Student: The target is the UPF0260 protein HLUCCA12_16030 from Pseudomonadota, or possibly one domain of it: MMRHRFWETVPLNRMTPQEWEALCDGCGKCCLNKLEDADTGEVFFTRIACRLFDDASCRCGNYAIRKSLVPECVVLTPDTLSEIAYWMPRSCAYRRLNEGRGLADWHPLVSGDPDSVHRAGVSVRGQTLPEYEIPEEDWEDHIIEEEI

The starting design is a 73-residue minibinder: QRRRRLRPFRNFPERVEPGMTDEELRAIFRRIFEYRGLDYSEEEVQEAADYVRRKGLGGFAYPYFRDFLRERR

A model of the two together, with the target as the first chain:
Amino acid sequence: MMRHRFWETVPLNRMTPQEWEALCDGCGKCCLNKLEDADTGEVFFTRIACRLFDDASCRCGNYAIRKSLVPECVVLTPDTLSEIAYWMPRSCAYRRLNEGRGLADWHPLVSGDPDSVHRAGVSVRGQTLPEYEIPEEDWEDHIIEEEI
Amino acid sequence: QRRRRLRPFRNFPERVEPGMTDEELRAIFRRIFEYRGLDYSEEEVQEAADYVRRKGLGGFAYPYFRDFLRERR
């Protein structure tokens, strides 16, 4: 069940699983590998995508079993969101709602079009390299310098 | 100019829960220090454990550790 404009009216911890999953804008950023500064803990996104990520569709290729294939993959829940938000993309609907910022105009729930995230230039579709092609020591050459 | 020391970021799934002993908390934070490749003393490990107790246990350990490091700066 999905309530009318639930992202404005339903507390995050009261959303149905269908409502919760619908918040994902399909940007693909959560499937990017990240680097952290060993001294400060600051997190940087790279264009190096998880081995399960399908760059063309901008989706995880094995979403239902992703934890068994990639144990380090984060399953986002309302209970854990505030703890991990600091390293989530600033564009992410989950992070935006956690911060009280509402959904962006390009979000598919707002636009009615699943492709609006791509047209807005928010998604990583067509812009990633698979992690099995790039040695980890070279990942720092692929840091996304723009605000993500 | 400072050079960043960068390494892959991994979700660290261990949690800190009410009722954990200091030894259990220290074991978690030792693993995090080692995961990060940071030099550490047992005093620093105890300081991290004390930090999380002050914050009220419950949650993933790694965000608390990150906050602990940031607040020491």
């Amino acid at each position: 069940m999905m309530r009318h404009r639930f992202w404005e009216t339903v507390p995050l911890n009261r959303m149905t699983p269908q409502e919760w999953e619908a918040l994902c804008d399909g940007c693909g950023k959560c499937c990017l590998n990240k680097l952290e500064d060993a001294d400060t803990g600051e997190v940087f996104f790279t264009r190096i995508a998880c081995r399960l990520f399908d760059d063309a569709s901008c989706r995880c290729g094995n979403y239902a079993i992703r934890k068994s294939l990639v144990p380090e993959c984060v399953v986002l829940t309302p209970d854990t969101l505030s703890e991990i938000a600091y390293w989530m993309p600033r564009s992410c609907a989950y992070r935006r709602l956690n911060e009280g910022r509402g959904l962006a105009d390009w979000h598919p729930l707002v636009s009615g079009d699943p492709d609006s995230v791509h047209r807005a230039g928010v998604s990583v579709r067509g812009q990633t390299l698979p992690e099995y092609e790039i040695p980890e020591e070279d990942w720092e050459d692929h840091i996304i310098e723009e605000e993500i | 100019q400072r050079r960043r020391r960068l390494r892959p970021f991994r979700n660290f799934p261990e949690r800190v829960e009410p009722g954990m002993t200091d030894e259990e908390l220290r074991a978690i934070f030792r693993r995090i220090f080692e995961y990060r490749g940071l030099d550490y003393s047992e005093e620093e490990v105890q300081e991290a454990a004390d930090y999380v107790r002050r914050k009220g246990l419950g949650g993933f350990a790694y965000p608390y550790f990150r906050d602990f490091l940031r607040e020491r700066r």

Where do they meet?

Tutor: Binder residues 5 to 9 run along target K34 to A38, making backbone hydrogen bonds. Binder L6 rests against target L35, D37 and F44, while binder F60 and P63 meet the helical surface around target E83. Binder R7, R36 and Y62 converge on target E36. All structures and binding effects here are computed, not measured.

Student: What does F9→N do? This binder loop residue hydrogen-bonds to the backbone of target K34 and touches K34, L35, E36, V43 and W87.

Tutor: It is predicted to weaken binding. The variant has no reliable pose, but a small polar amide probably covers this largely nonpolar patch poorly.

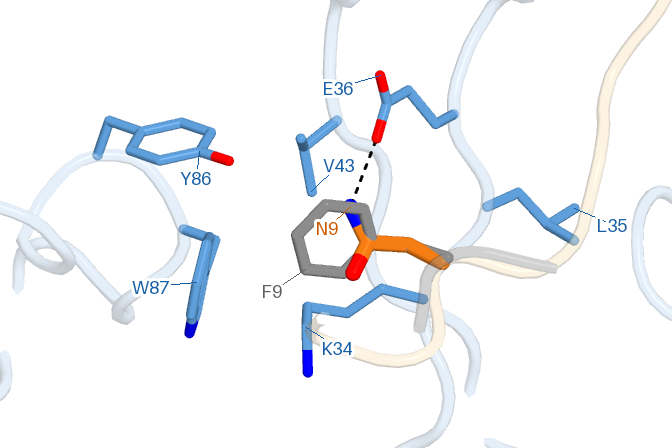
F9→N with target K34, L35, E36, V43, Y86 and W87, the old side chain in gray, the new in orange and the target in blue. Here and below, any dashes link polar atoms that lie close in one sampled model; only those that persist from model to model count as bonds in the text.

Student: Binder R73, the last residue, hydrogen-bonds to the backbone of target D39. What about R73→N?

Tutor: The predicted effect is neutral, so R73 stays. The asparagine cannot be placed with confidence, though the result suggests that the terminal bond matters little.

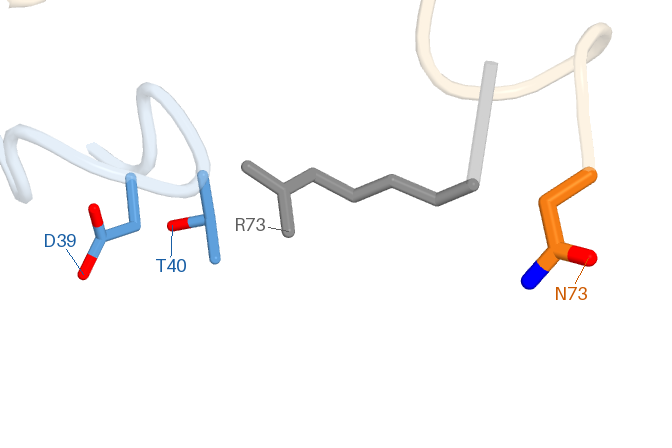
R73→N beside target D39 and T40.

Student: And F9→D, at the patch around target V43 and W87?

Tutor: That ranks lower. Its geometry is uncertain, but burying a carboxylate near the acidic target E36 would plausibly be costly.

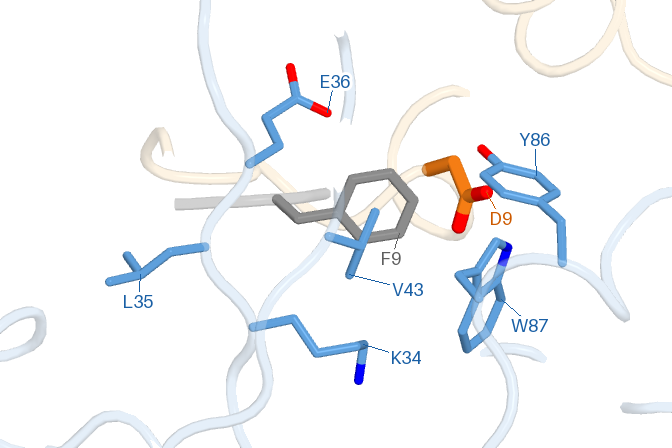
F9→D laid onto the earlier pose, with target K34, L35, E36, V43, Y86 and W87.

Student: Binder F60, in a loop, touches target T80 and I84, and its backbone bonds to target E83. How does F60→M fare?

Tutor: It is predicted to be neutral. Methionine keeps the bond and the T80 contact but loses I84, apparently at little cost.

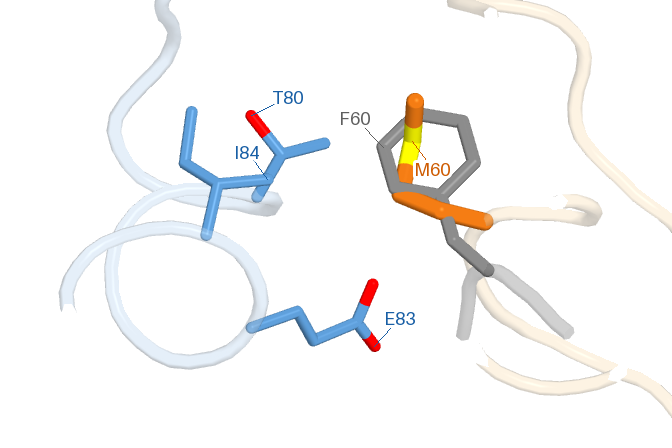
F60→M with target T80, E83 and I84.

Student: Binder loop residue L38 only grazes target A38. What happens with L38→I?

Tutor: The ranking hardly moves. No dependable pose emerges, but exchanging similar side chains at a marginal contact may simply disturb little.

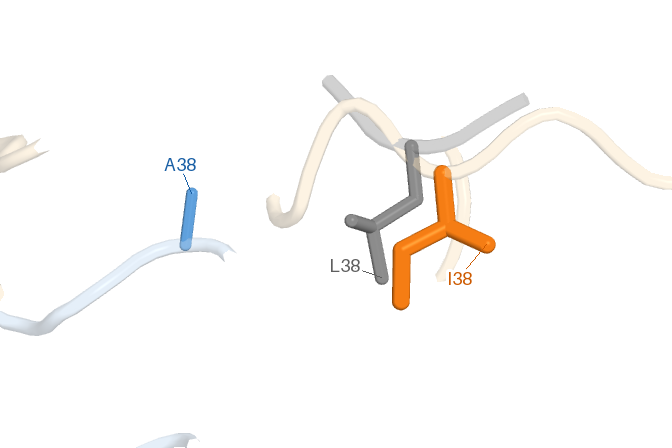
L38→I next to target A38.

Student: What about R73→M, replacing the arginine that bonds to target D39?

Tutor: The predicted effect is neutral. Methionine makes no lasting contact with the target, which again suggests that the bond is dispensable.

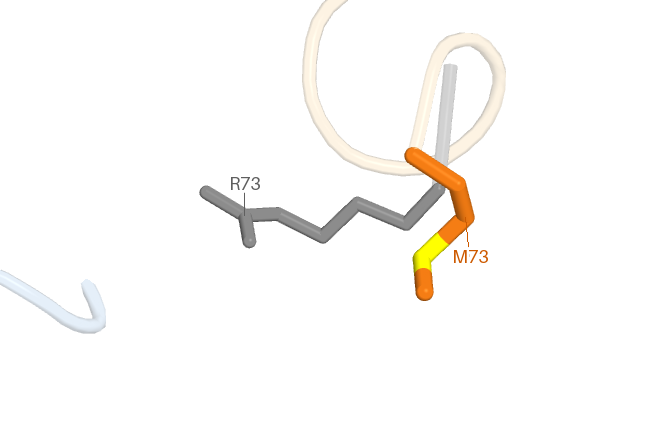
R73→M with the old binder laid onto the new pose and no target residue close enough to draw.

Student: And F60→Y, where the binder's ring lies against target T80 and I84?

Tutor: It ranks about level. Tyrosine retains those contacts and the backbone bond and also leans on target E83, while binder R7 loses touch with target A38. The hydroxyl seems to offer no net gain.

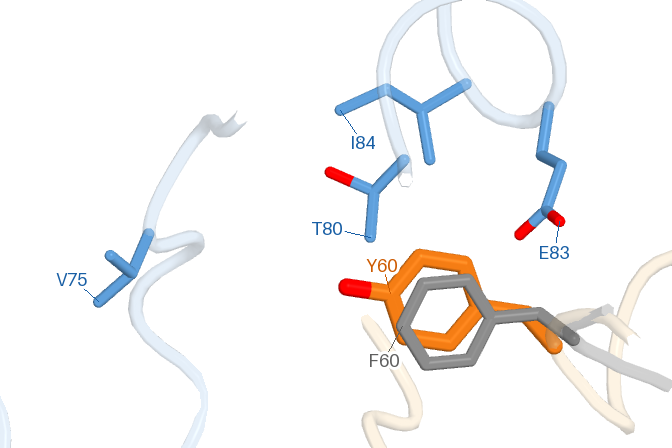
F60→Y with target V75, T80, E83 and I84.

Student: One variant combines R7→P and R73→L. Binder R7, in the strand, makes a backbone bond and a salt bridge with target E36 and touches target A38; R73 bonds to target D39. What is the result?

Tutor: The pair is predicted to be deleterious, so the starting design remains the running best. There is no trustworthy pose, and neither replacement appears alone. Proline is the likelier cause, since it lacks the backbone NH used in strand pairing and position 73 tolerates other replacements.

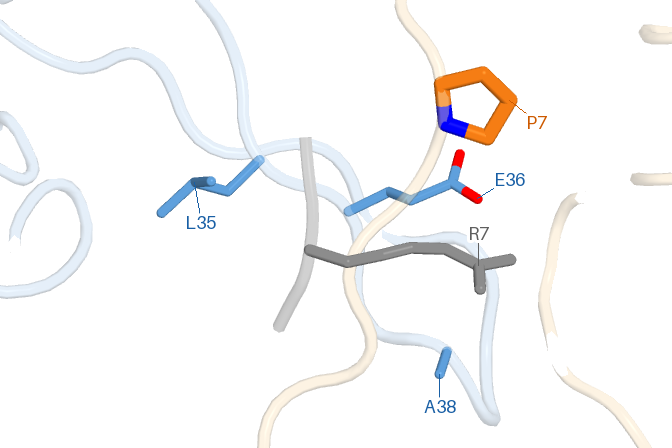
R7→P laid onto the earlier pose, with target L35, E36 and A38.

Student: What does F9→L do, in place of the ring touching target K34, L35, E36, V43 and W87?

Tutor: It is predicted to strengthen binding greatly, and the variant becomes the running best. Leucine keeps the backbone bond and most of the packing, trading target L35 for Y86. Elsewhere, binder P8, N11 and F60 gain packing against target L35, E72 and E83, respectively, while binder R7 leaves target A38. A branched nonpolar side chain may fit this patch in a way that lets its neighbors settle.

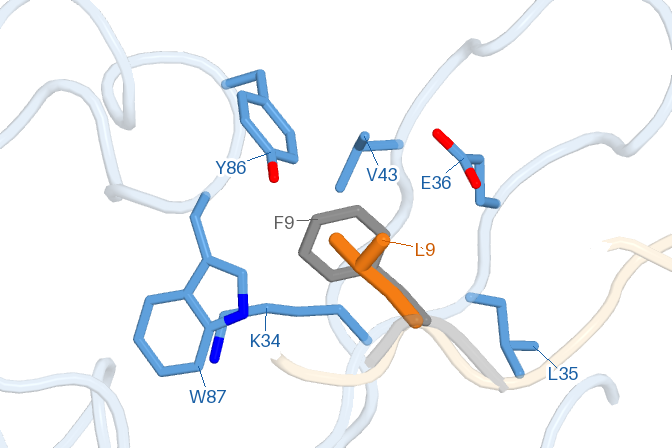
F9→L with target K34, L35, E36, V43, Y86 and W87.

Student: Binder loop residue N11 now touches target E72 and V74 and bonds to the E72 backbone. What about N11→F?

Tutor: The predicted effect is positive, and F11 is carried forward with L9. The ring gives up target E72 and lies against V74 and W87. Covering that nonpolar surface is probably worth more than the lost hydrogen bond.

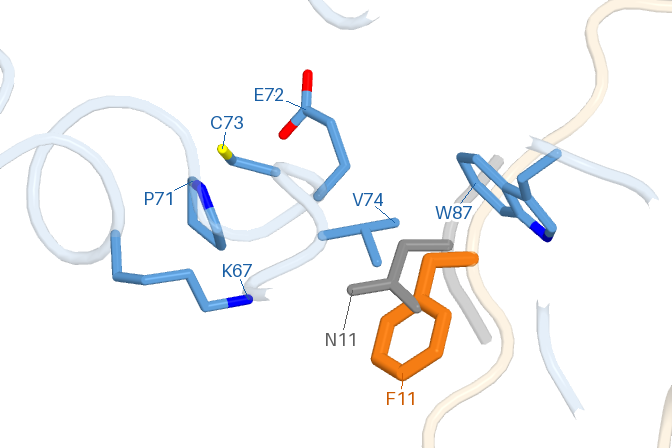
N11→F with target K67, P71, E72, C73, V74 and W87.

Student: How do R7→K and F60→Y do together? In the running best, R7 pairs with the backbone of target E36, and F60 touches target T80 and E83.

Tutor: They are predicted to be neutral, and neither is kept. Lysine preserves the backbone pairing, while tyrosine holds the old contacts and adds target I84. Both seem conservative enough to leave the interface much as it is.

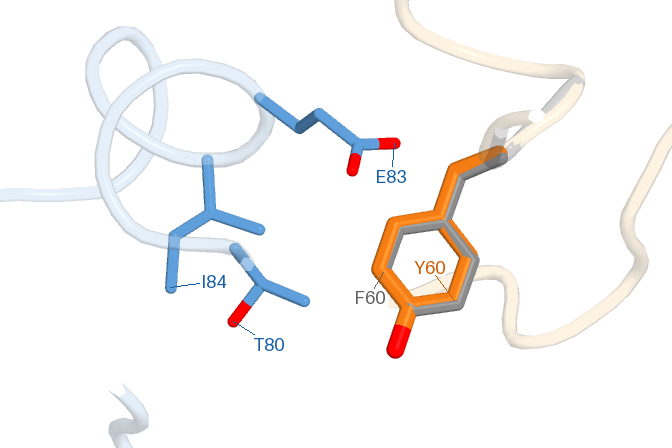
F60→Y with target T80, E83 and I84.

Student: What about F12→Y with I32→F? Binder F12 is in a loop and I32 in the first helix, and neither steadily touches the target.

Tutor: This variant ranks higher, and both replacements join the running best. Neither new residue makes a steady target contact, although binder L38 now rests on target A38. A shift in the binder's own packing is possible, but direct contacts don't explain the gain, and neither replacement can be credited alone.

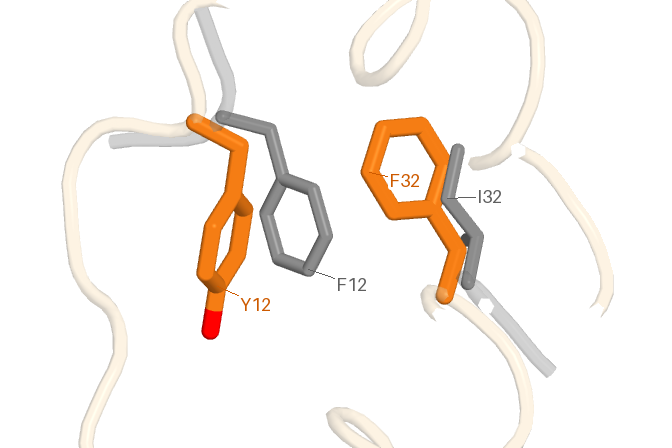
F12→Y and I32→F, with no target residue close enough to draw.

Student: Binder F11 at this point touches just target V74. What does F11→Y do?

Tutor: It is predicted to weaken binding, so F11 stays. Tyrosine keeps V74 and also reaches target E72. Its hydroxyl may shed water there without gaining a hydrogen bond in return, so an added contact need not help.

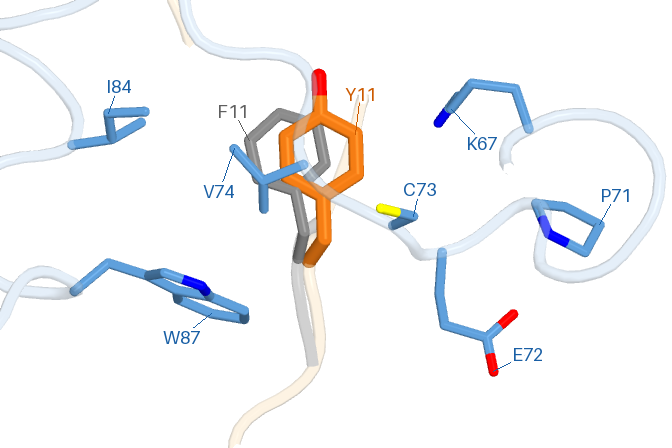
F11→Y with target K67, P71, E72, C73, V74, I84 and W87.

Student: Next door in the loop, binder R10 forms a salt bridge with target E136. How does R10→F compare?

Tutor: It ranks about the same and is not adopted. The bridge is gone, and the ring only brushes target N33, W87 and E136. Perhaps competition from water makes that bridge worth little.

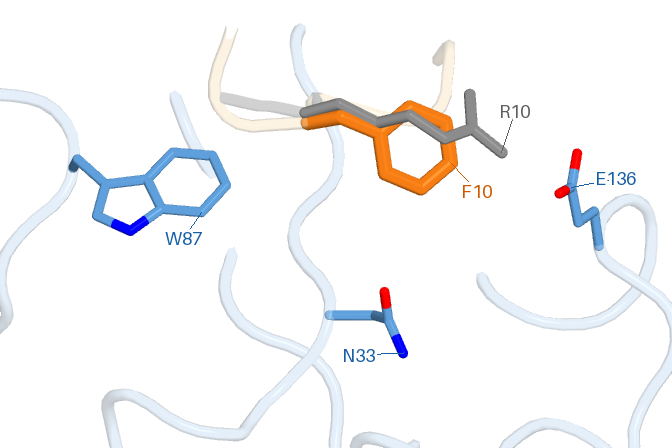
R10→F with target N33, W87 and E136.

Student: Binder L9 touches target K34, E36, V43, Y86 and W87. What happens with L9→Y?

Tutor: The predicted effect is neutral, and L9 remains. Tyrosine keeps the backbone bond and contacts target L35 instead of Y86. Binder R15 gains a salt bridge to target E83, and binder P63 meets target Y86. Meanwhile binder F60 loses target T80 and its bond to E83, and binder Y62 loses target Y86. These shifts may roughly cancel.

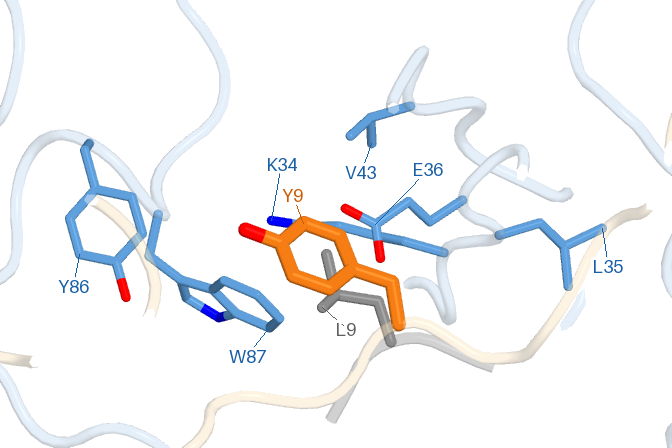
L9→Y with target K34, L35, E36, V43, Y86 and W87.

Student: And L9→F, putting the original residue back on that same patch?

Tutor: That ranks far lower. Phenylalanine also trades target Y86 for L35. Binder L38, Y62 and P63 lose target A38, Y86 and E83, respectively, though binder R7 and R15 gain contacts. Ring size alone cannot be the reason, because tyrosine is tolerated. The surrounding packing may matter, but the contacts don't clearly explain the gap between the two rings.

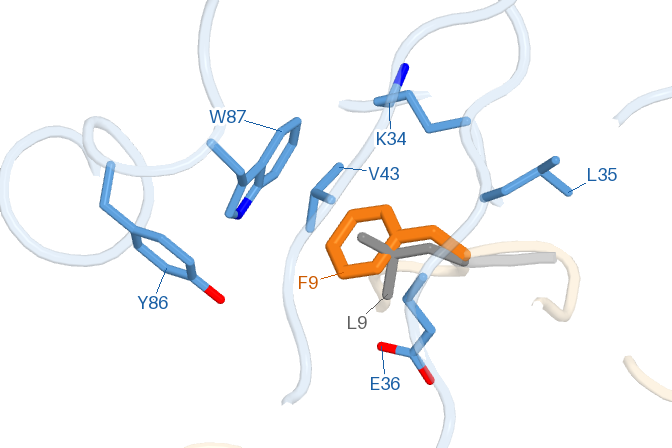
L9→F with target K34, L35, E36, V43, Y86 and W87.

Student: Binder R36, in the first helix, forms a salt bridge with target E36, touches E36 and A38, and bonds to the target backbone at D37 and A38. What about R36→W?

Tutor: It is predicted to be strongly deleterious. Tryptophan still touches target E36, but the bridge and hydrogen bonds vanish, and binder L9, L38 and Y62 lose some packing. A bulky neutral ring presumably cannot replace a charged group that serves both a carboxylate and backbone carbonyls.

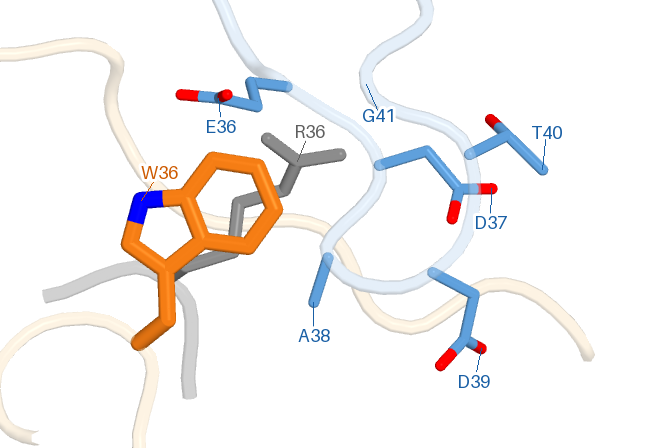
R36→W with target E36, D37, A38, D39, T40 and G41.

Student: With binder L38 now resting on target A38, how does L38→I fare?

Tutor: It is predicted to be neutral here too, and leucine stays. Isoleucine makes the same contact, so the small alanine seems indifferent to where its partner branches.

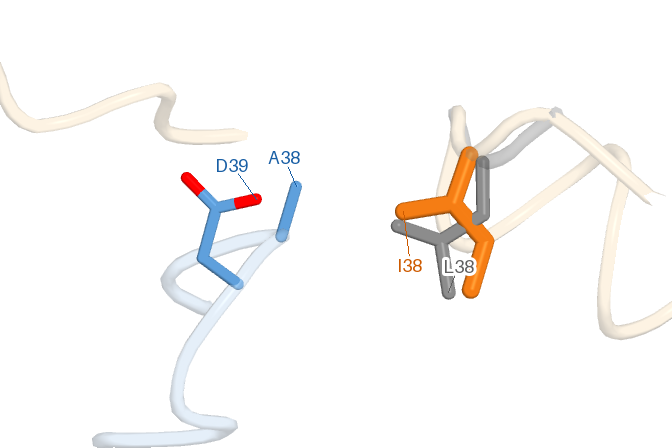
L38→I with target A38 and D39.

Student: What about R3→Y with R36→K? Binder R3, in the opening loop, has no steady contact, while R36 engages target E36, D37 and A38.

Tutor: The predicted effect is negative, and neither is kept. Tyrosine only skims target D39. Lysine retains the salt bridge and the A38 contact but loses the bonds to the target backbone. That suggests charge alone is not enough at binder position 36, although R3→Y may contribute to the drop.

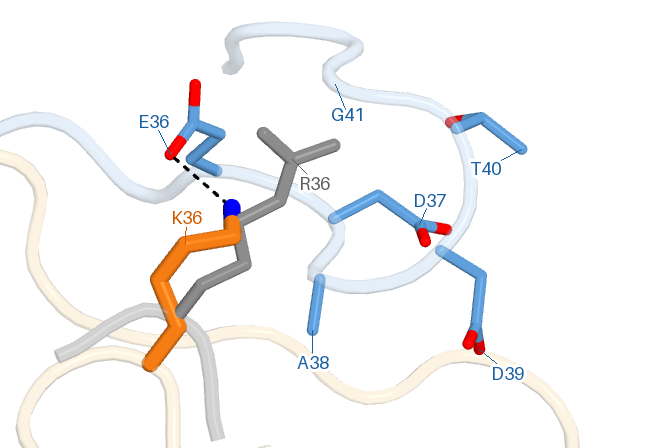
R36→K with target E36, D37, A38, D39, T40 and G41.

Student: Which design is the best overall?

Tutor: The one carrying F9→L, N11→F, F12→Y and I32→F: QRRRRLRPLRFYPERVEPGMTDEELRAIFRRFFEYRGLDYSEEEVQEAADYVRRKGLGGFAYPYFRDFLRERR

It ranks far higher than the start, and its interface is predicted with confidence.

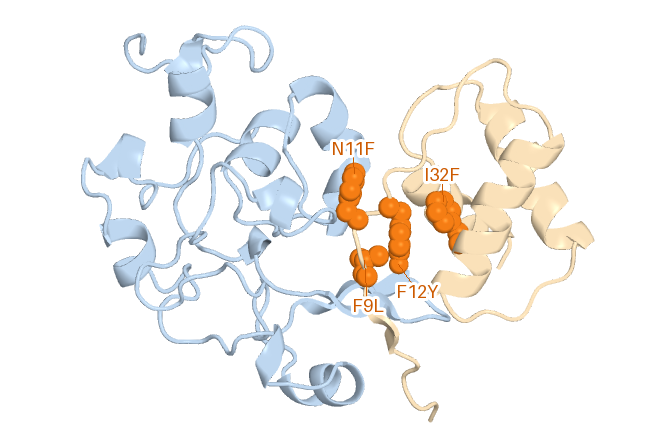
The whole final complex, with the target pale blue, the binder pale orange and the side chains that differ from the start as orange spheres.

Student: So what does this target want from a binder?

Tutor: The predictions favor a binder segment that pairs backbone to backbone with target K34, E36 and A38, with binder L6 covering target L35 and F44. At binder position 9 they favor leucine against target V43, Y86 and W87, with tyrosine about as good, and at position 11 phenylalanine over target V74. At binder position 36 they favor arginine, which engages target E36 and the adjoining backbone, while binder Y62 and R66 also bond to that glutamate. Binder Y12 and F32 are favored together, despite having no steady target contact. Binder positions 10, 38, 60 and 73 tolerate their single replacements without gain.

The predictions argue against asparagine, aspartate or phenylalanine at binder position 9, tyrosine or asparagine at 11, and tryptophan at 36. Proline at 7 and lysine at 36 also look unfavorable, though each appears only alongside another replacement.